Substitutions in a nanobody against an iron-molybdenum cofactor biosynthesis domain

The target is a bacterial dinitrogenase iron-molybdenum cofactor biosynthesis domain-containing protein.

Target sequence: MKVAIPIFGPRVSPRFDYAPGLLLFKLEDGKVVESEKFSLQAWDRLQRMQKLHDLGVQTLICGGIDGHSARILSDSGIRVIAWVAGEAEEAMRCFLRGKLRPGVELCPRCRRGQRRGRRFPWE

Starting nanobody, numbered sequentially along the chain: QVQLVESGGGLVQPGGSLRLSCAASGFTVSTSNMGWFRQDPGKEREFVAALSDDGNLPAYADSVKGRFTISRDNAKNTLYLQMNNPKPEDTAVYYCARGREGIWSVREEAYEYWGQGTQVTVSS

Structure prediction before any mutation:
């Protein structure tokens, strides 16, 4: 399985369409076995979506994304988990534990559904 | 010129502890994907642990999970493997490795620079 995260430095990019980089994770048996970084600086929105397709991305974890782009990606078979904020590798860790949620919850550290306040979110 | 020098190997008793060090030169550990591998004579090299370039994505082989810890000291440009509760099956030559730029992996094929190795022997 391939999971992609648009990044700005070490963080999930706040905006899908302006992300300068992309982290691609390859999962086997529910574990990350490889990741690769790509530059997106030369690409517009359409080229970014085409790259996700060409890489064989099955899940996109991102920050802000417009509804039209999210729908196009979903219609093409890519699962979109949007409005994620925080460190990209922490978001991936939360995803692996099945605790990453989109929307109004801020889950950069994979809290157990409780408020942010604990410092040890992983097992 | 990239160089990796392992140290800290030796004889250790079961249930004890040992800390391996990998001193790096010619590149910066804190911006590199790093790994530890091990090999018995006549066998294929096996994955032990890997650490991502920003330090937030550690991975371990199932056989060492919960016993070994990969870490680094950015000021000393050094990667570590803390070996707690070692077992006789952990006896091997341990290798430090640096991955190709932009690639983190548990697979040895993703690593382009290797140290000469340090022997760890766990007494039976």
């Amino acid at each position: 399985m391939k999971v992609a995260i648009p990044i700005f430095g070490p963080r999930v990019s706040p905006r899908f369409d302006y992300a300068p980089g992309l982290l691609l994770f390859k999962l086997e048996d529910g574990k990350v076995v490889e990741s690769e970084k790509f530059s997106l600086q030369a690409w517009d929105r359409l080229q970014r979506m085409q790259k996700l397709h060409d890489l064989g991305v099955q899940t996109l974890i991102c920050g802000g994304i417009d509804g039209h782009s999210a729908r196009i990606l979903s219609d093409s078979g890519i699962r979109v988990i949007a409005w994620v904020a925080g460190e990209a590798e922490e978001a991936m860790r939360c995803f692996l534990r099945g605790k990453l949620r989109p929307g109004v919850e801020l889950c950069p550290r994979c809290r157990r559904g409780q408020r942010r306040g604990r410092r040890f979110p992983w097992e | 010129q990239v160089q990796l020098v392992e140290s800290g190997g030796g004889l250790v008793q079961p249930g004890g502890s040992l800390r391996l060090s990998c001193a790096a030169s010619g590149f910066t550990v804190s911006t590199s994907n790093m790994g530890w591998f091990r090999q018995d004579p006549g066998k294929e090299r096996e994955f032990v642990a890997a650490l991502s370039d920003d330090g937030n994505l550690p991975a371990y082989a199932d056989s060492v999970k919960g016993r070994f810890t990969i870490s680094r000291d950015n000021a000393k440009n050094t990667l570590y493997l803390q070996m707690n509760n070692p077992k006789p099956e952990d006896t091997a030559v341990y290798y430090c490795a640096r991955g190709r730029e932009g690639i983190w992996s548990v697979r040895e094929e993703a690593y382009e620079y290797w140290g000469q190795g340090t022997q760890v022997t766990v007494s039976s």

All the complexes here are computer models, and the binding outcomes drawn from them are predictions, not measurements.

If the binder undergoes G102->N/V106->I in CDR3, its complex with the target is predicted to form more readily. Both positions keep their backbone hydrogen bonds, 102 to target K37 and 106 to target V33. The asparagine adds packing against K37, which glycine cannot offer, and the isoleucine rests on V33 as valine did. The pose shifts: binder R107 gains a salt bridge to target E28, while binder N56 loses its hydrogen bond to target R93 and binder W104 leaves V33. We cannot divide the credit between the substitutions, and both enter the baseline.

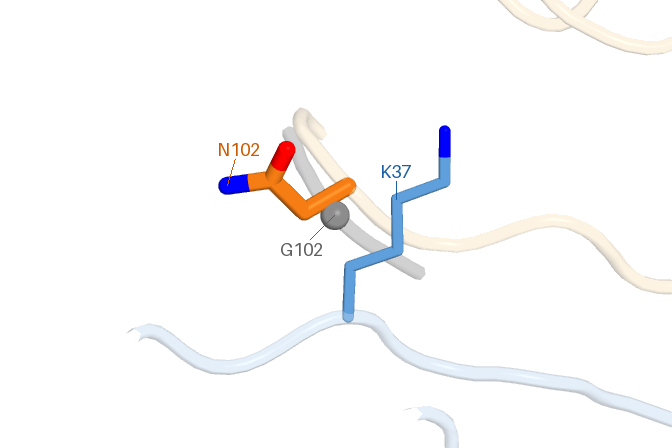
G102->N beside target K37, with the old side chain in gray, the new one in orange and the target in blue. Each close-up shows one of several predicted models, with close polar atoms joined by dashes; a bond that most other predictions lack is treated as absent in the text.

The predicted effect of W104->Y/S105->E/I106->V is much weaker binding. No reliable pose emerges, so we can reason only from the baseline. There, binder W104 lies against target E34 and W122, and binder S105 hydrogen-bonds to E34 and the backbone of target V33. A glutamate at 105 would face a like charge, and tyrosine offers less ring surface than tryptophan. Either could hurt, whereas valine at 106 was already accommodated in the starting design.

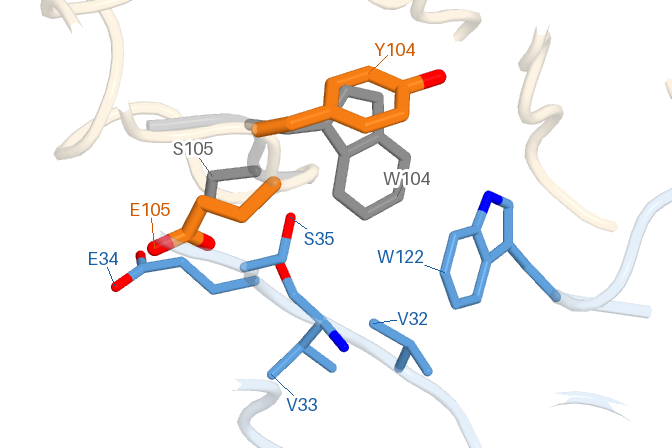
W104->Y/S105->E laid onto the baseline pose, with target V32 through S35 and W122.

For E108->V, predicted affinity is essentially unaltered. Neither side chain at this CDR3 position holds a steady contact with the target, which probably explains why trading a charge for a hydrophobic group matters so little. The baseline keeps E108.

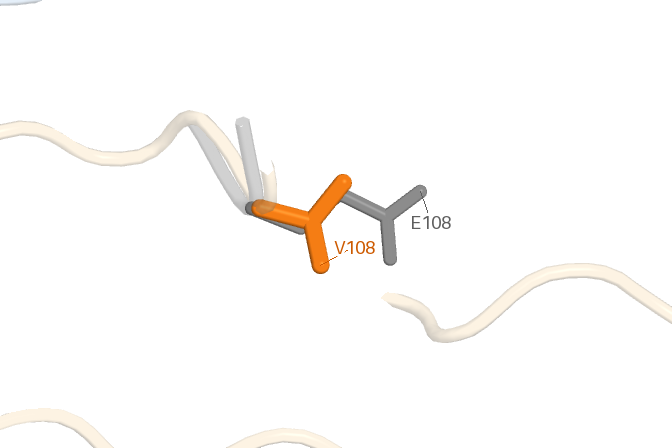
E108->V, with no target residue near enough to draw.

Carrying I106->D, the binder is expected to bind far worse than the baseline. The isoleucine packed against target V33 and hydrogen-bonded to its backbone, but with aspartate the model cannot settle on a pose. A carboxylate is costly to strip of water and gains little from a neighboring valine, so I infer that this position needs a nonpolar side chain.

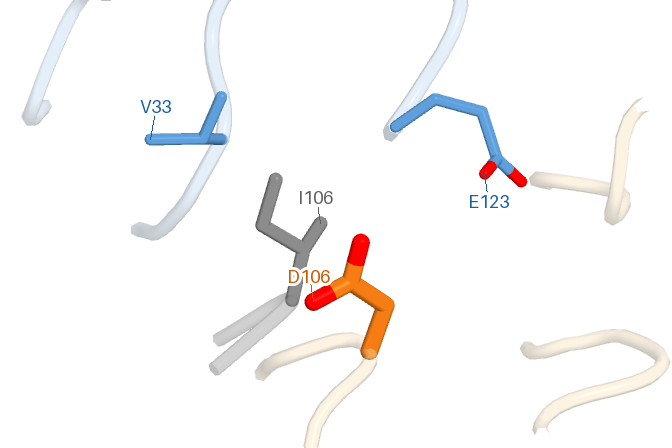
I106->D with target V33 and E123.

Following N102->S/A110->I, modeled binding is sharply reduced. Serine keeps the backbone hydrogen bond to target K37 but gives up the asparagine's packing there. Binder position 110 only grazes target E34, whether alanine or isoleucine. These modest differences do not explain so large a drop. The bulkier isoleucine might disturb the CDR3 loop, but this mutant cannot tell us which substitution is responsible.

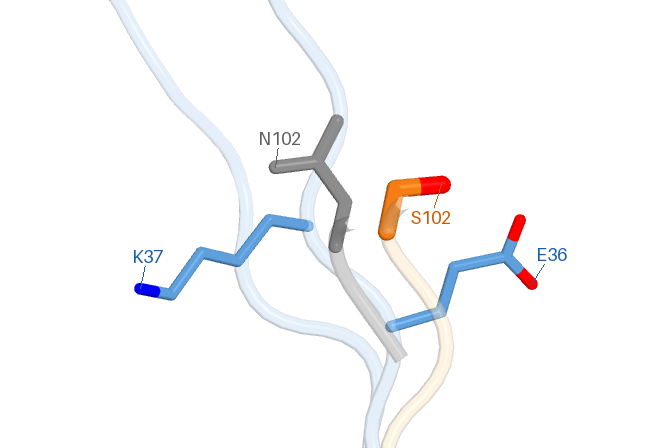
N102->S with target E36 and K37.

The mutant carrying L57->M/P58->Y/S105->N is predicted to underperform the baseline by a wide margin. The pose shifts, and in CDR2, position 57 goes from packing on target E89 and P121 to packing on F25, S35 and E89. The tyrosine at 58 loses the proline's faint touch on target F120. In CDR3, asparagine at 105 still hydrogen-bonds to target E34 but misses the bond serine made to the V33 backbone. A longer side chain may fit poorly so close to the target's strand, though the CDR2 substitutions could equally be at fault.

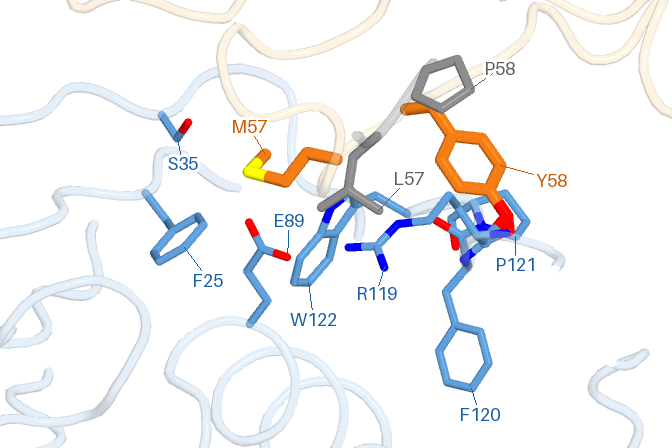
L57->M/P58->Y with target F25, S35, E89 and R119 through W122.

With P58->I/N102->G/I103->K, the complex is expected to form more readily. Binder I103 packed on target E34 and E36, and lysine suits that acidic pair, keeping the E36 packing while forming a salt bridge with E34. Glycine at 102 retains only the backbone bond to target K37, and I58 finds no lasting contact. As the pose shifts, binder W104 gains packing on target V33 and S35, and binder S105 loses its bond to the V33 backbone. The salt bridge is a tempting explanation, but this mutant does not isolate it. All three substitutions join the baseline.

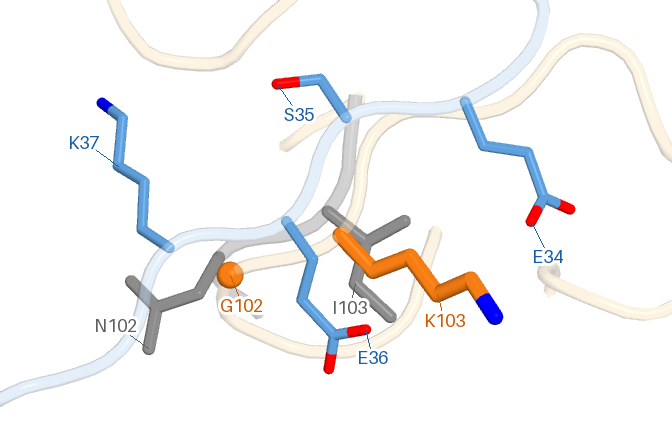
I103->K/N102->G with target E34 through K37.

The predicted effect of S105->W/I106->M is that binding gets much weaker. The model yields no trustworthy pose. Binder S105 had been hydrogen-bonding to target E34, and a large indole is an unlikely replacement for a small hydroxyl there. Methionine at 106 remains nonpolar but lacks the branched shape that sat against target V33. Crowding is plausible, though we cannot pin it on either position.

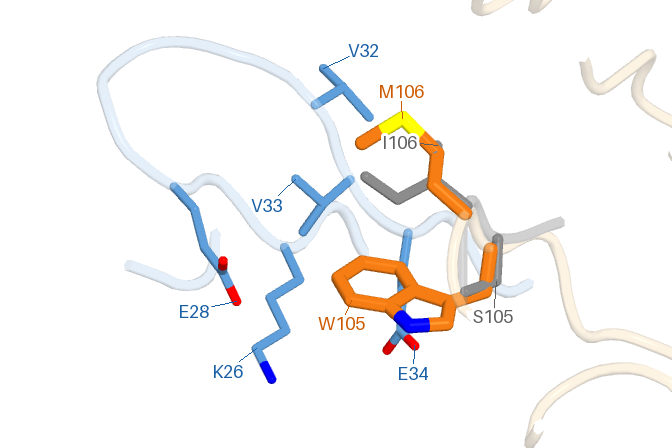
S105->W/I106->M laid onto the baseline pose, with target K26, E28 and V32 through E34.

For K103->I/I106->L, computed affinity is compromised. Position 103 exchanges its salt bridge to target E34 for packing on E34 and E36. Leucine at 106 preserves both the backbone bond and the packing with target V33, yet binder W104 loses its own contact with V33, and binder R107 loses its salt bridge to target E28. Leucine branches farther from the backbone than isoleucine and may seat its neighbors differently, although the lost lysine is also a candidate.

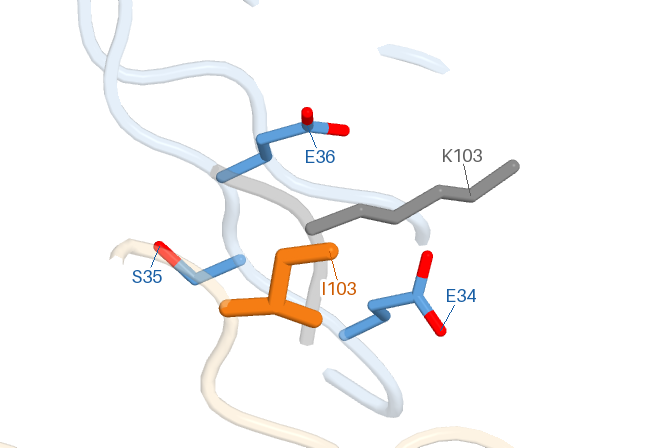
K103->I with target E34, S35 and E36.

Carrying L57->A, the binder is predicted to bind worse than the baseline. The leucine only brushes target F25 and S35, and alanine makes no steady contact at all. Binder W104 also loses its packing on S35. This suggests that L57 does more than its light contacts imply, perhaps by filling space that helps hold the tryptophan against the target.

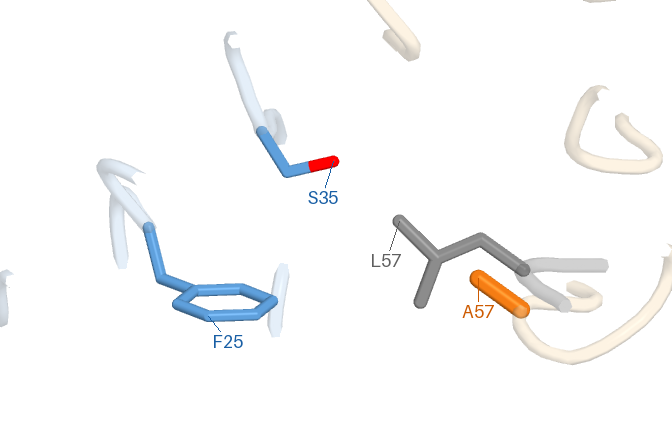
L57->A with target F25 and S35.

Following G102->N alone, predicted binding is enhanced. The pose shifts, but position 102 makes the same backbone hydrogen bond to target K37 and shows no added packing this time, so its contacts do not explain the gain. Asparagine is less flexible than glycine and may steady the loop. It also seems that the earlier triple mutant improved despite its glycine. N102 returns to the baseline.

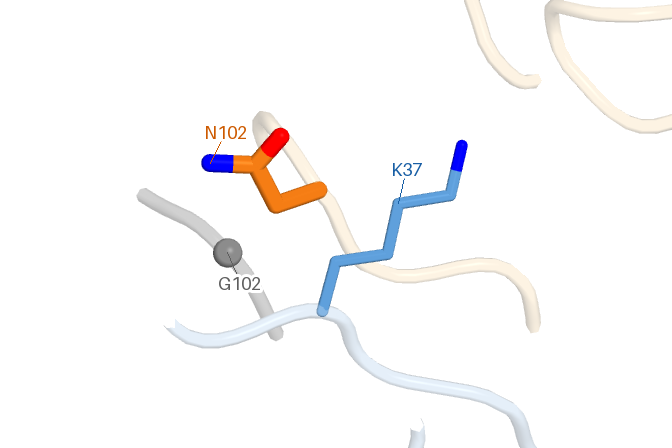
G102->N beside target K37.

The mutant carrying W104->F is expected to underperform the baseline. The tryptophan spreads across target V32, V33, E34 and S35, whereas phenylalanine packs only on S35, though it keeps the backbone hydrogen bond there. The pose shifts, and binder N56 loses a hydrogen bond to target E89. Being aromatic is apparently not enough, and the breadth of the indole seems to matter along this strand.

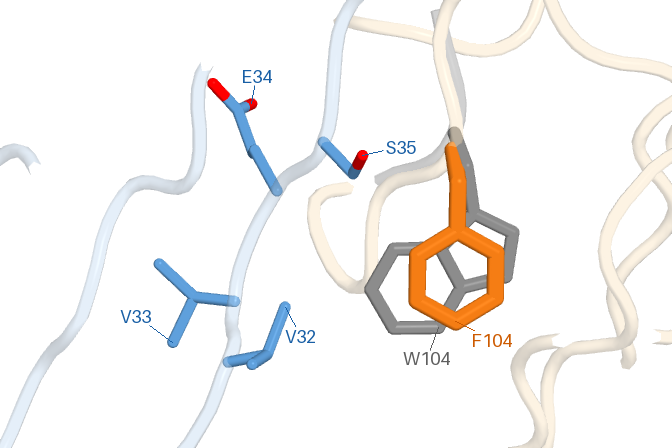
W104->F with target V32 through S35.

If the binder undergoes L57->P/S105->N, the complex is predicted to form far less readily. No convincing pose is found. Proline removes the leucine side chain near target F25 and S35 and constrains the CDR2 backbone, while asparagine enlarges the residue facing target E34. Every mutant replacing S105 has fared badly, but each carried other substitutions, so the case for serine remains circumstantial.

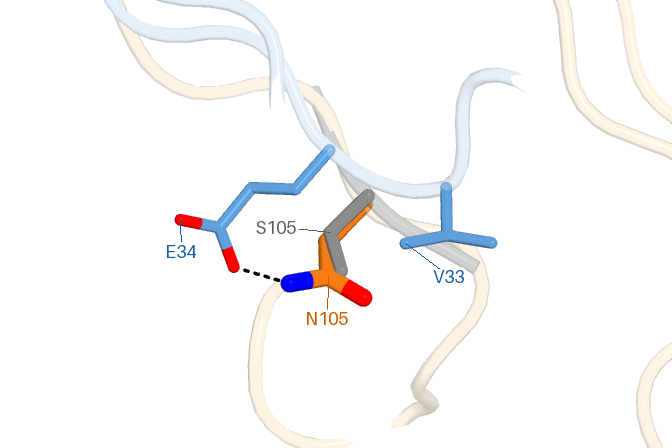
S105->N with target V33 and E34.

The expected effect of K103->I alone is that binding gets neither stronger nor weaker. The salt bridge to target E34 gives way to packing on E34 and E36. Binder S105 regains its bond to the target V33 backbone, while binder N56 loses its bond to target E89 and binder K65 comes near the like-charged target K31. The salt bridge thus looks dispensable. That points toward leucine as the problem in K103->I/I106->L, although that mutant had glycine at 102. The baseline keeps K103.

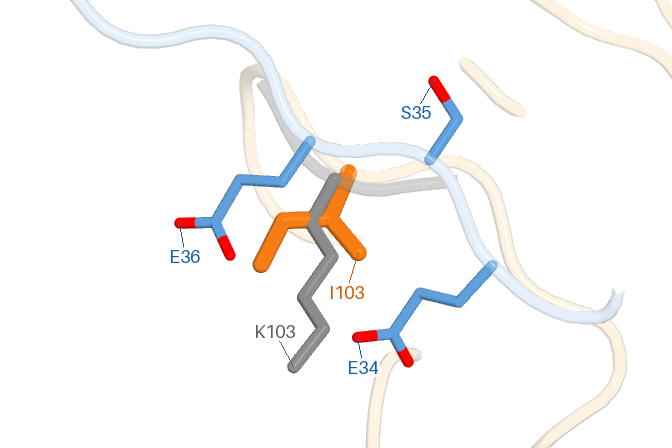
K103->I with target E34, S35 and E36.

For E112->L, predicted affinity is about the same. This CDR3 position has no persistent target contact as glutamate or leucine, so the added hydrophobic surface presumably has nothing to pack against. E112 stays.

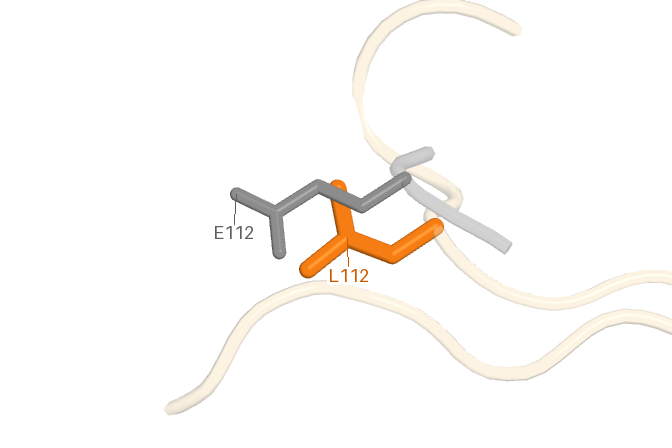
E112->L, with no target residue near enough to draw.

The best design overall carries P58->I/G102->N/I103->K/V106->I relative to the start. It is predicted to bind far better than the starting nanobody, and its interface is modeled with confidence.

Its sequence: QVQLVESGGGLVQPGGSLRLSCAASGFTVSTSNMGWFRQDPGKEREFVAALSDDGNLIAYADSVKGRFTISRDNAKNTLYLQMNNPKPEDTAVYYCARGRENKWSIREEAYEYWGQGTQVTVSS

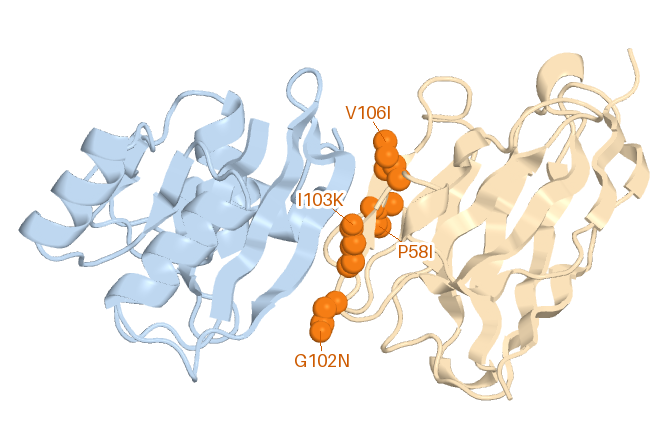
The whole final complex, with the target in pale blue, the binder in pale orange and side chains that differ from the start as orange spheres.

The predictions favor a CDR3 lying along the target's strand from V32 to K37, with binder positions 102, 104 and 106 making backbone hydrogen bonds to target K37, S35 and V33. They favor asparagine over glycine at 102, a broad tryptophan at 104, and a nonpolar, probably beta-branched residue such as isoleucine at 106. A small serine is the safest choice at 105, while 103 accepts lysine or isoleucine against target E34 and E36. In CDR2, leucine at 57 is worth keeping.

Around this core, the best model pairs binder R107 with target E28, binder D53 and D54 with target K37, and binder framework D62 with target K31, while binder N56 hydrogen-bonds to target E89. None of these binder residues was varied. The predictions argue against aspartate at 106, a smaller ring at 104, alanine at 57 and, less certainly, larger residues at 105. They show no benefit from the hydrophobic replacements at 108 and 112, which make no steady contact with the target.